# Mutating a nanobody against a DUF4160 protein

The target was a DUF4160 domain-containing protein from Desulfovibrionaceae.

Target sequence: MGTIKRFGKVRLAVFGGEHGRAHFHLAGPGFQCSLDLETLEMLASDAPPAVLRQVREWARANHDVIMAAWEEWNE

Starting nanobody, numbered sequentially along the chain: QVQLVESGGGLVQAGGSLRLSCAASGSGVEKYAIGWYRQAPGKQRDFLAVIFASGRTAYADSVKGRFTISRDNAKNTAYLQMNSLKVEDTAVYYCAAASRESQDFGYWGQGTQVTVSS

The predicted pose of the binder on its target:
């Protein structure tokens, strides 16, 4: 699991060996989820709303970093 | 295991340039992504740039057009060329290494100070 950014105890990671639309994963105390990179909608599971707000803000500003990691490890 | 050593920091006037180096050693270092981060006093460590094993790069918006990351796999070294430096670029600069298998950027250097004076 390639962690790209931490938000306190929460990790934003891009996994290798995946397929489909580009997406990334969050892991934190008591939750794990995945988000679509282009829409930032949750694909699976749930996360605390404050975490989602912080993550979405960062992911929007740093879309190219997440996409580059996706492309490097999944294409 | 991977070890990272930063160098090239120092004092520079606003508008100037510096080139930072990240020397990596250890098994399989050529397969690692190398990233640069910085931390100003009282702030969280911020992402700046990354270069992947393929040579693919990405930059934070705050440094696009001013900073360029590159790597020389023969020397196991990554570089951060910093141009048009501003006082707000003053920070400790860290390099970090990660692979697709890492839980985070799992290997970090000790940091090198960059100070930009007006």
């Amino acid at each position: 699991m390639g962690t790209i950014k931490r938000f306190g105890k929460v990790r934003l990671a891009v996994f290798g060996g995946e397929h489909g639309r580009a997406h990334f994963h969050l892991a934190g105390p008591g939750f794990q989820c995945s988000l679509d990179l282009e829409t930032l909608e949750m694909l699976a599971s749930d996360a605390p709303p404050a975490v989602l707000r912080q993550v979405r803000e960062w992911a929007r500003a740093n879309h190219d970093v997440i996409m580059a990691a996706w492309e490097e490890w999944n294409e | 295991q991977v070890q990272l050593v930063e160098s090239g920091g120092g004092l520079v006037q606003a508008g100037g340039s510096l080139r930072l180096s990240c020397a990596a050693s250890g098994s399989g270092v050529e397969k690692y992504a190398i990233g640069w981060y910085r931390q100003a006093p009282g702030k969280q460590r911020d992402f700046l740039a990354v270069i992947f094993a393929s040579g693919r790069t990405a930059y934070a918006d705050s440094v696009k057009g001013r900073f360029t990351i590159s790597r020389d796999n023969a020397k196991n070294t990554a570089y951060l060329q910093m141009n048009s430096l501003k006082v707000e670029d003053t920070a400790v600069y860290y390099c970090a290494a990660a692979s697709r298998e890492s839980q985070d950027f799992g290997y970090w250097g000790q940091g090198t100070q960059v100070t930009v004076s007006s």

All structures and effects on binding described here came from computational prediction, and none was measured.

Design 1. F52->V/R100->L came out behind the parent (the best design so far, here the starting nanobody) in the prediction. The parent's F52, in CDR2, lay against the target's helical residues A68, A69, E72 and W73, while R100, in CDR3, touched target G16 and W73. The variant could not be placed reliably. Both new side chains were shorter, so lost coverage around W73 was a plausible cause.

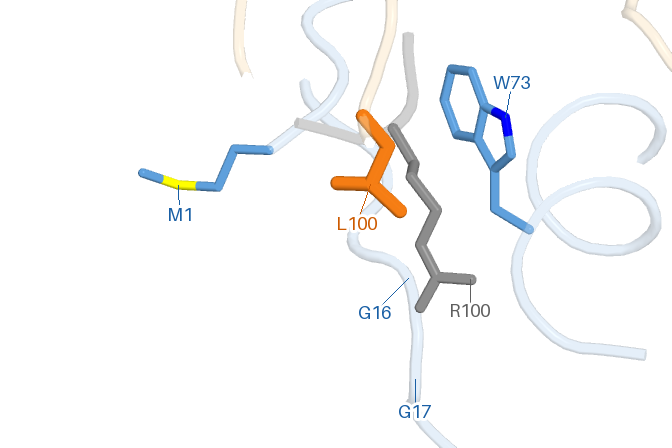
R100->L near target M1, G16, G17 and W73, with the old side chain gray, the new one orange and target residues blue. Dashes in these pictures mark polar contacts in a single prediction; only those that persist from model to model count as bonds in the text.

Design 2. F52->D/S54->Y was predicted to destabilize the complex greatly, and its binding geometry was uncertain. Aspartate replaced a nonpolar ring with a negative charge beside target E72. Tyrosine added bulk where the small S54 of CDR2 had hydrogen-bonded to that same glutamate. Either change could have disrupted the fit.

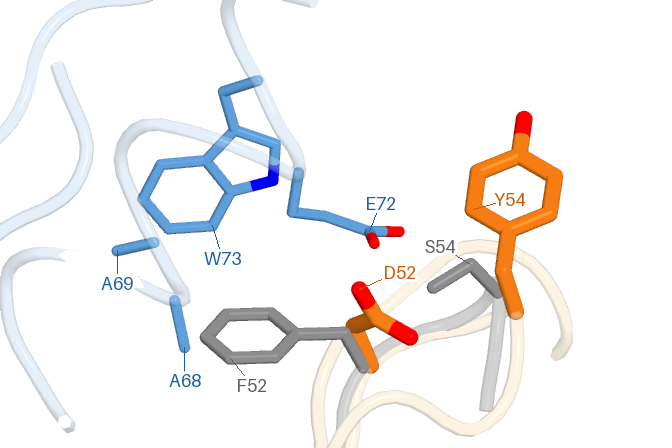
F52->D/S54->Y with target A68, A69, E72 and W73.

Design 3. A58->L/S102->I/Q103->H was computed to be unfavorable, with no dependable placement. In the parent, A58 of CDR2 rested on target V65, and CDR3 residues S102 and Q103 made backbone hydrogen bonds to target M1. Leucine may have crowded a spot that suited a methyl group, although the CDR3 mutations could also have been responsible.

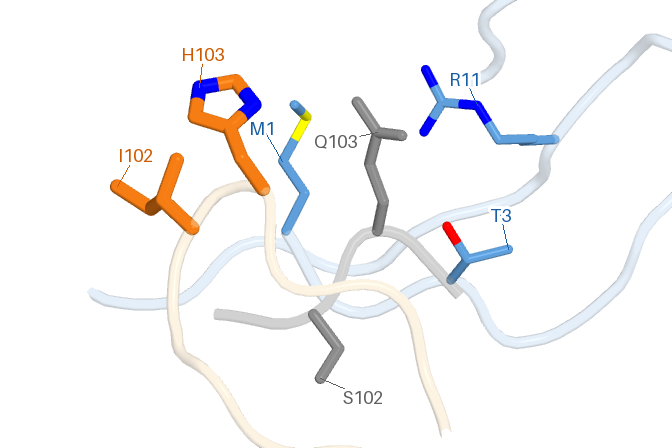
S102->I/Q103->H with target M1, T3 and R11.

Design 4. A53->G/F105->M left the prediction essentially unchanged, and the parent was retained. Position 53 in CDR2 only grazed target E72, whether as alanine or glycine. F105 in CDR3 had brushed target T3 and I4, and methionine made no consistent contact. These peripheral side chains apparently contributed little.

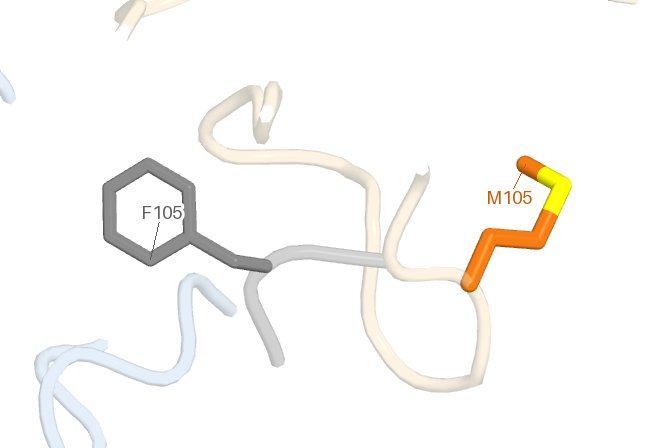
F105->M, with no target residue close enough to be drawn.

Design 5. F52->V/Y59->I came out far behind in the prediction, without a trustworthy binding geometry. The parent's Y59, in CDR2, only skimmed target V65, whereas F52 covered a broad patch of helix. As in design 1, suspicion fell on valine, which lacks the reach and flat face of a ring, though again it was not tested alone.

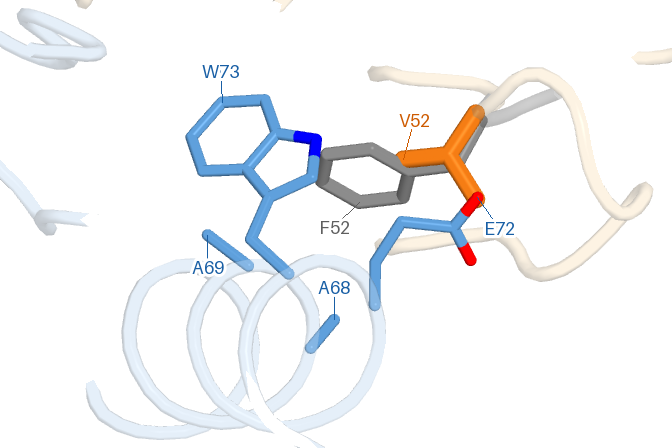
F52->V with target A68, A69, E72 and W73.

Design 6. S54->V/E101->K was predicted to destabilize the complex, and the variant's position on the target was unresolved. Valine removed the hydroxyl that S54 had offered to target E72. The CDR3 mutation reversed a charge at a residue that had hardly reached target M1. The lost hydrogen bond was the more direct explanation, but an electrostatic effect remained possible.

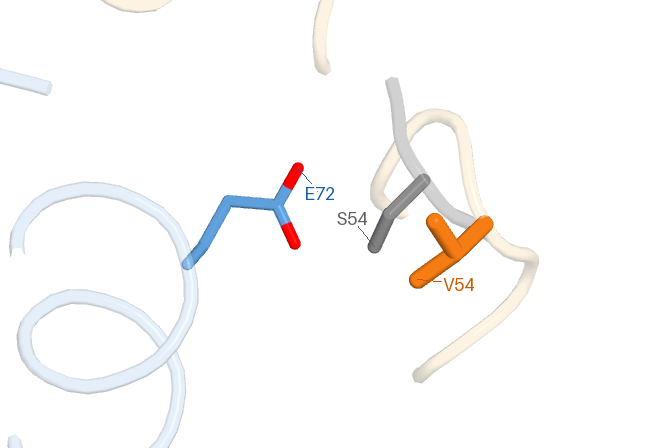
S54->V beside target E72.

Design 7. A53->S/G106->D was computed to be favorable and became the parent. Neither new residue touched the target consistently, so their own contacts did not explain the gain. Elsewhere, the nanobody's framework engaged more closely: Y37 hydrogen-bonded to the backbone of target T3, Q44 met G8, and F47 met I4. Meanwhile, target E72 lost its bond to the S54 backbone and its salt bridge with R56.

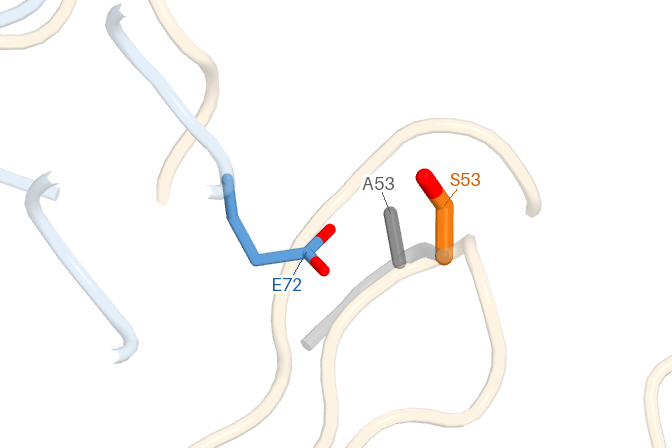
A53->S near target E72.

Design 8. Y59->E/R100->L came out about level with the parent and was not kept. Glutamate, like tyrosine, only brushed target V65. Leucine gave up the arginine's packing and hydrogen bond with target W73, but the binder's Q103 gained a bond to the G16 backbone and CDR2 recovered its bonds to E72. These gains may have offset the loss. Tolerance of leucine here also pointed toward F52->V as the problem in design 1.

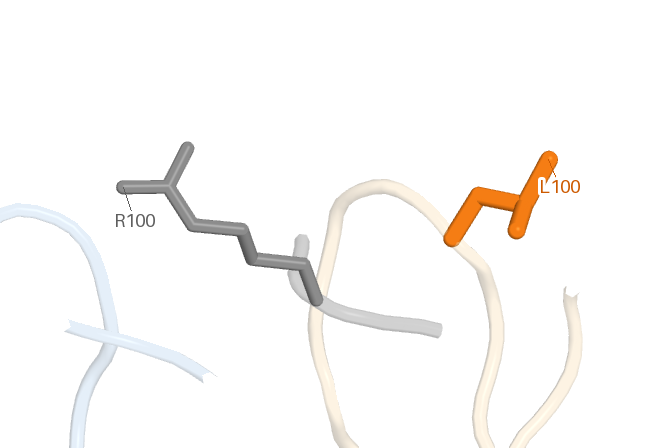
R100->L, with no target residue within drawing range.

Design 9. R56->F/Y59->R was computed to be strongly unfavorable, and no reliable complex emerged. R56 in CDR2 had lain along target A68 and E72 and formed a salt bridge with E71. Phenylalanine could supply packing but no charge to complement this acidic stretch of helix. That seemed the likelier cause, since position 59 was peripheral.

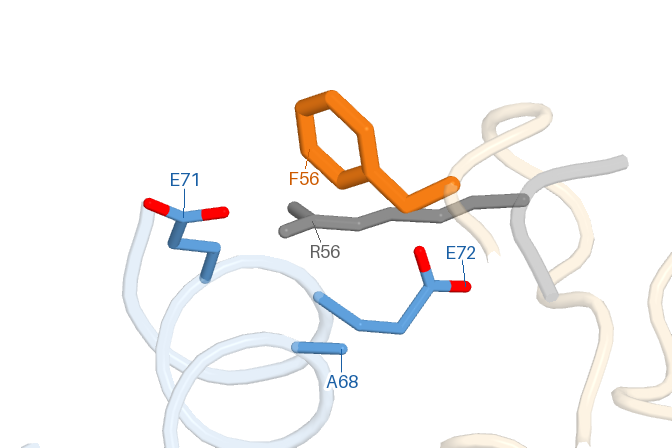
R56->F with target A68, E71 and E72.

Design 10. With F52->P/A58->I, the design fell far behind in the prediction and could not be positioned with confidence. Proline removed the ring that had covered the target helix and, in this parent, also reached target M1. It may have strained the CDR2 backbone too. Isoleucine, like the leucine of design 3, added bulk where alanine already touched target V65.

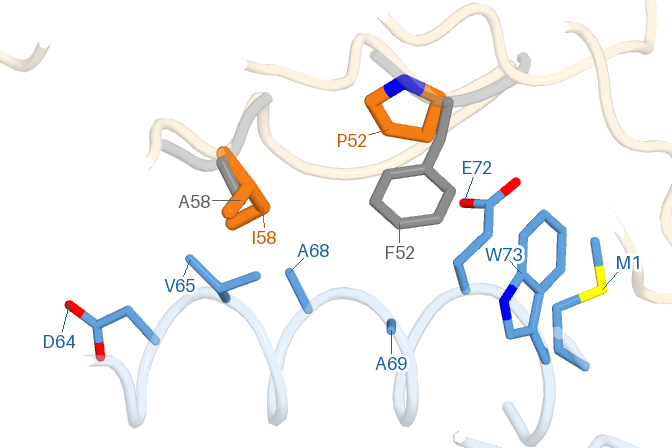
F52->P/A58->I with target M1, V65, A68, A69, E72 and W73.

Design 11. S54->T/S102->R was computed to be neutral, so the parent stayed. Threonine preserved the hydrogen bond to target E72 and added some packing against it. R102 found no lasting partner, where serine had made only glancing contacts. Threonine resembles the valine of design 6 in shape, so the comparison suggested that the hydroxyl mattered at position 54.

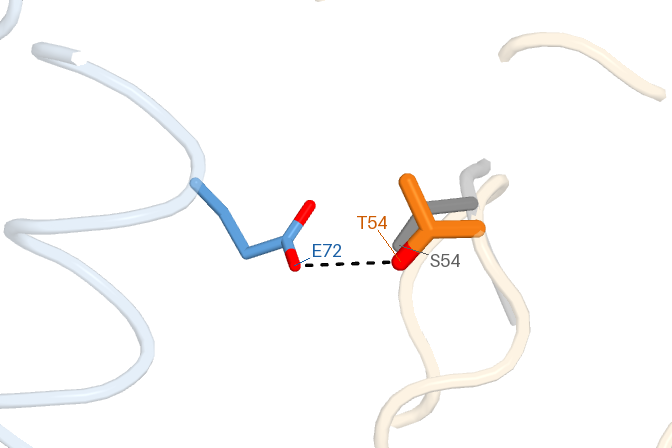
S54->T beside target E72.

Design 12. A33->T/F52->L was predicted to destabilize the complex severely, leaving its arrangement uncertain. A33 in CDR1 and F52 had both touched target W73. Leucine is hydrophobic but lacks a flat aromatic face, and threonine may have crowded the tryptophan. The result hinted that hydrophobicity alone was insufficient at position 52, without separating the two effects.

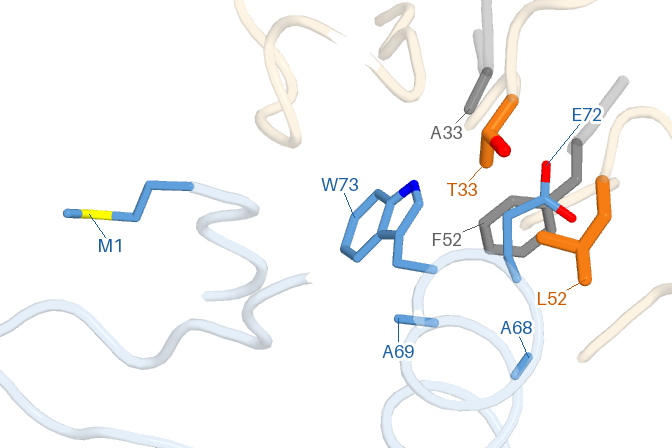
A33->T/F52->L with target M1, A68, A69, E72 and W73.

Design 13. A98->V/S102->I came out far ahead in the prediction and became the parent. In CDR3, A98 had touched target M1, whereas valine lay against G2 and T3. Isoleucine settled against target F15, which serine had only grazed. The binder's F47 also moved from target I4 to W58, and S54 regained its backbone bond to E72. Better nonpolar packing plausibly drove the gain, although S102->I had also been part of the unfavorable design 3 and could not be credited alone.

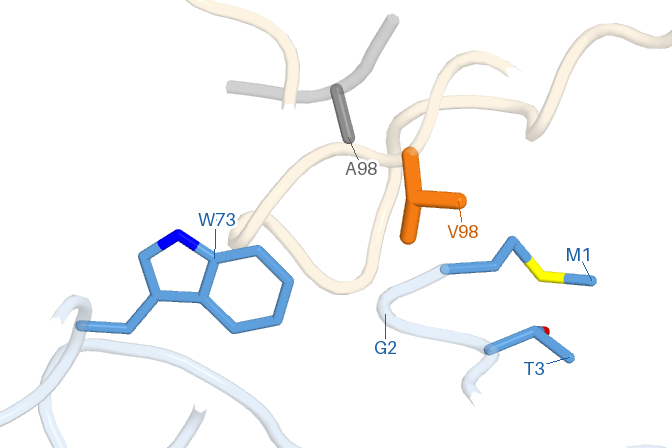
A98->V with target M1, G2, T3 and W73.

Design 14. R100->K/I102->K/F105->D was predicted to stabilize the complex and was carried forward. K100 kept the backbone bond to target G16 and the packing against G16 and W73, losing the arginine's hydrogen bond to W73. K102 still lay against target F15, presumably through the hydrocarbon part of its side chain. Position 105 remained marginal, near target M1. These contacts did not account for the improvement.

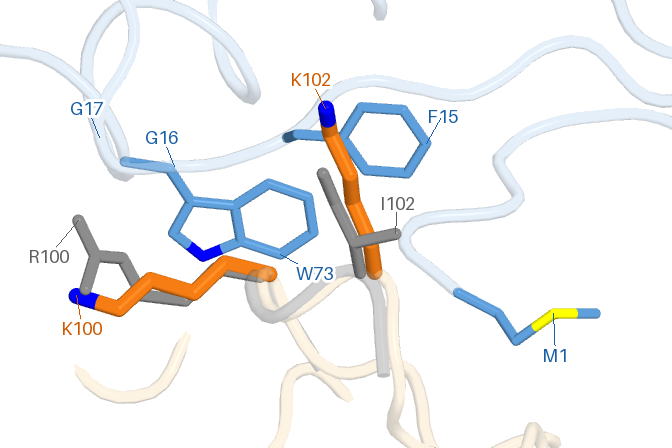
R100->K/I102->K with target M1, F15, G16, G17 and W73.

Design 15. F52->Y/Y59->L was computed to be favorable, giving a new parent. Tyrosine kept the ring's contacts with target A68, A69, E72 and W73, and leucine stayed at the margin near N62 and V65. The binder's R56 regained its salt bridge with E72 and its D61 met target A61, while R45 lost a backbone bond to target K5. Keeping the six-membered ring probably preserved the fit, but the gain could not be assigned to either mutation.

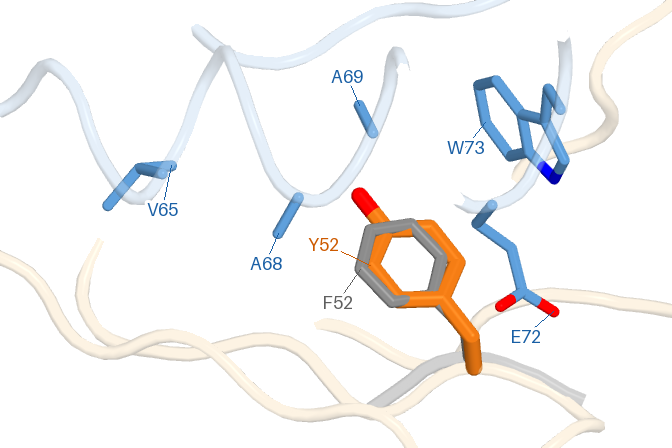
F52->Y with target V65, A68, A69, E72 and W73.

Design 16. S53->P/D104->F came out well behind in the prediction. Proline only brushed target E72 and W73. In CDR3, phenylalanine rested against target M1, but the backbone hydrogen bond that D104 had made there disappeared. Packing was also lost between the binder's Y37 and target I4, F47 and W58, and V98 and G2. Despite some new contacts, the nanobody seemed to have shifted into a poorer fit.

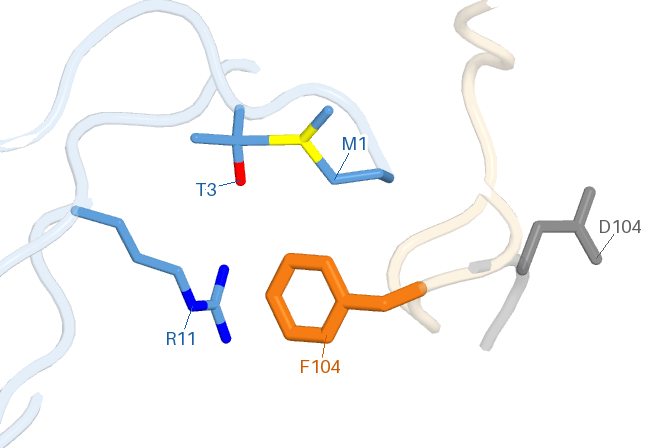
D104->F with target M1, T3 and R11.

Design 17. Y52->R/S54->D/D104->A was predicted to destabilize the complex markedly, and no credible placement was found. Arginine replaced the ring on the target helix, and aspartate put a negative charge where serine had bonded to target E72, inviting repulsion. Alanine could in principle have kept D104's backbone bond to target M1, but its effect could not be separated from the others.

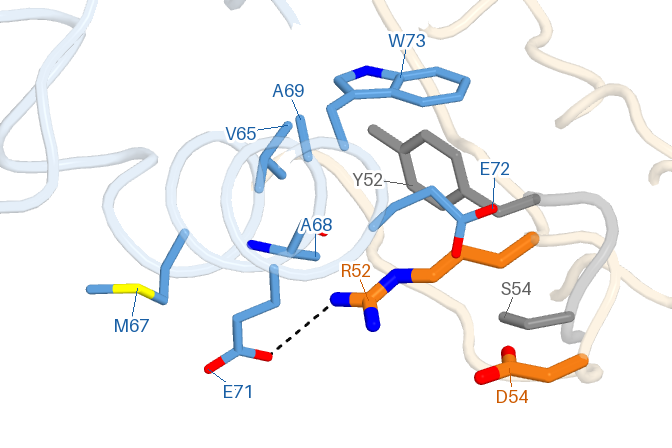
Y52->R/S54->D with target A68, A69, E71, E72 and W73.

Design 18. Y52->H/S99->G was computed to be highly unfavorable, with an uncertain binding geometry. Histidine is aromatic, but it is smaller and more polar than tyrosine and may have covered the target's A68, A69 and W73 poorly. S99 in CDR3 had paired its backbone with that of target G2, and glycine may have made this segment too flexible.

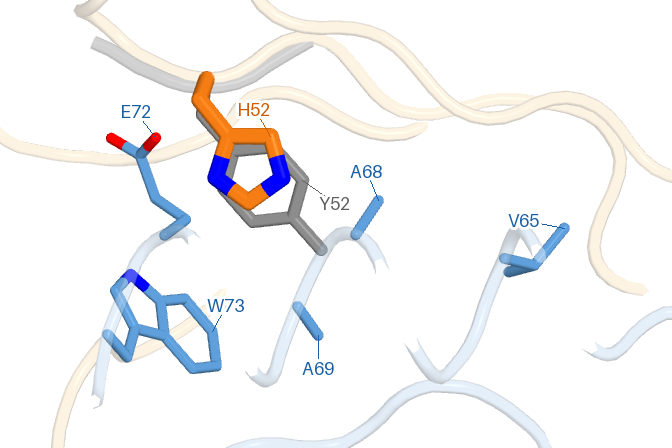
Y52->H with target V65, A68, A69, E72 and W73.

Design 19. K100->R/K102->I/D104->G came out far behind in the prediction. The mutated positions kept their contacts with target G16, W73, F15 and M1, and arginine added a bond to the W73 backbone. However, the binder's V98 and D106 lost their hold on target T3, and Y37 lost its packing against I4. Because R100 and I102 had served in design 13, a loop loosened by glycine was a reasonable, unproven explanation.

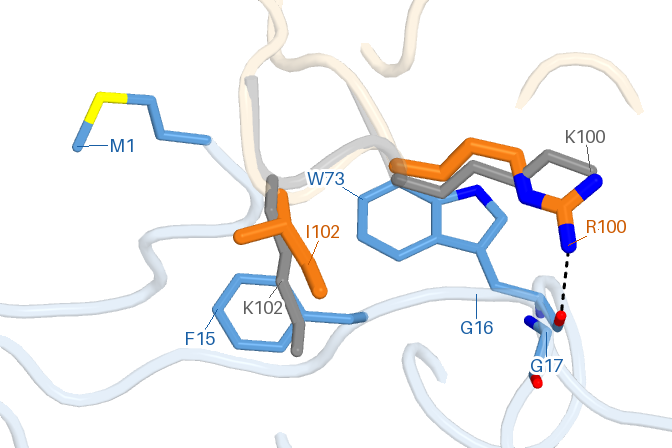
K100->R/K102->I with target M1, F15, G16, G17 and W73.

Design 15 was the best overall and came out far ahead of the starting nanobody, with a confidently predicted interface. It carried F52->Y/A53->S/Y59->L/A98->V/R100->K/S102->K/F105->D/G106->D.

Final sequence: QVQLVESGGGLVQAGGSLRLSCAASGSGVEKYAIGWYRQAPGKQRDFLAVIYSSGRTALADSVKGRFTISRDNAKNTAYLQMNSLKVEDTAVYYCAAVSKEKQDDDYWGQGTQVTVSS

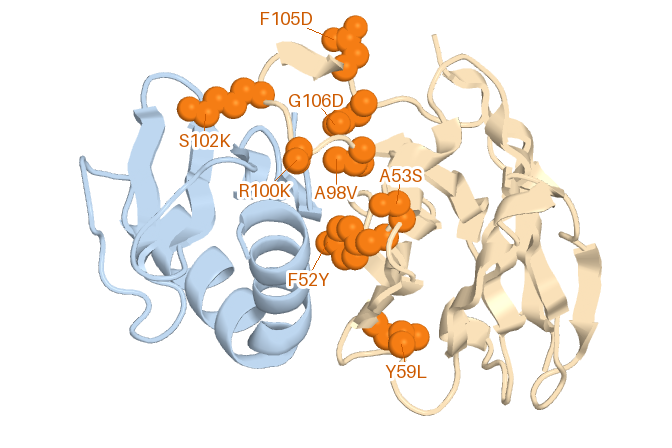
The final complex, with the target pale blue, the binder pale orange and side chains that differ from the start as orange spheres.

Because mutations always came in groups, the lessons for single positions were inferences. Against the target's C-terminal helix, the predictions favored phenylalanine or tyrosine at binder position 52, a small hydroxyl side chain at 54 for E72, arginine at 56 for E71 and E72, and alanine at 58 against V65. The framework supported these through Y37 on target I4, F47 on W58 and V65, and salt bridges from D46 to target K5 and K64 to target D64.

At the target's N-terminus, the predictions favored a CDR3 with valine at 98 against G2 and T3, backbone bonds from 99, 101 and 104, and aspartate at 106 bonded to T3. Lysines at 100 and 102 supplied long side chains to lie against target W73 and F15, while positions 53, 59 and 105 made little contact and tolerated several changes. The predictions argued against giving up the six-membered ring at 52, the hydroxyl at 54 or the charge at 56, against adding bulk at 58, and against replacing D104.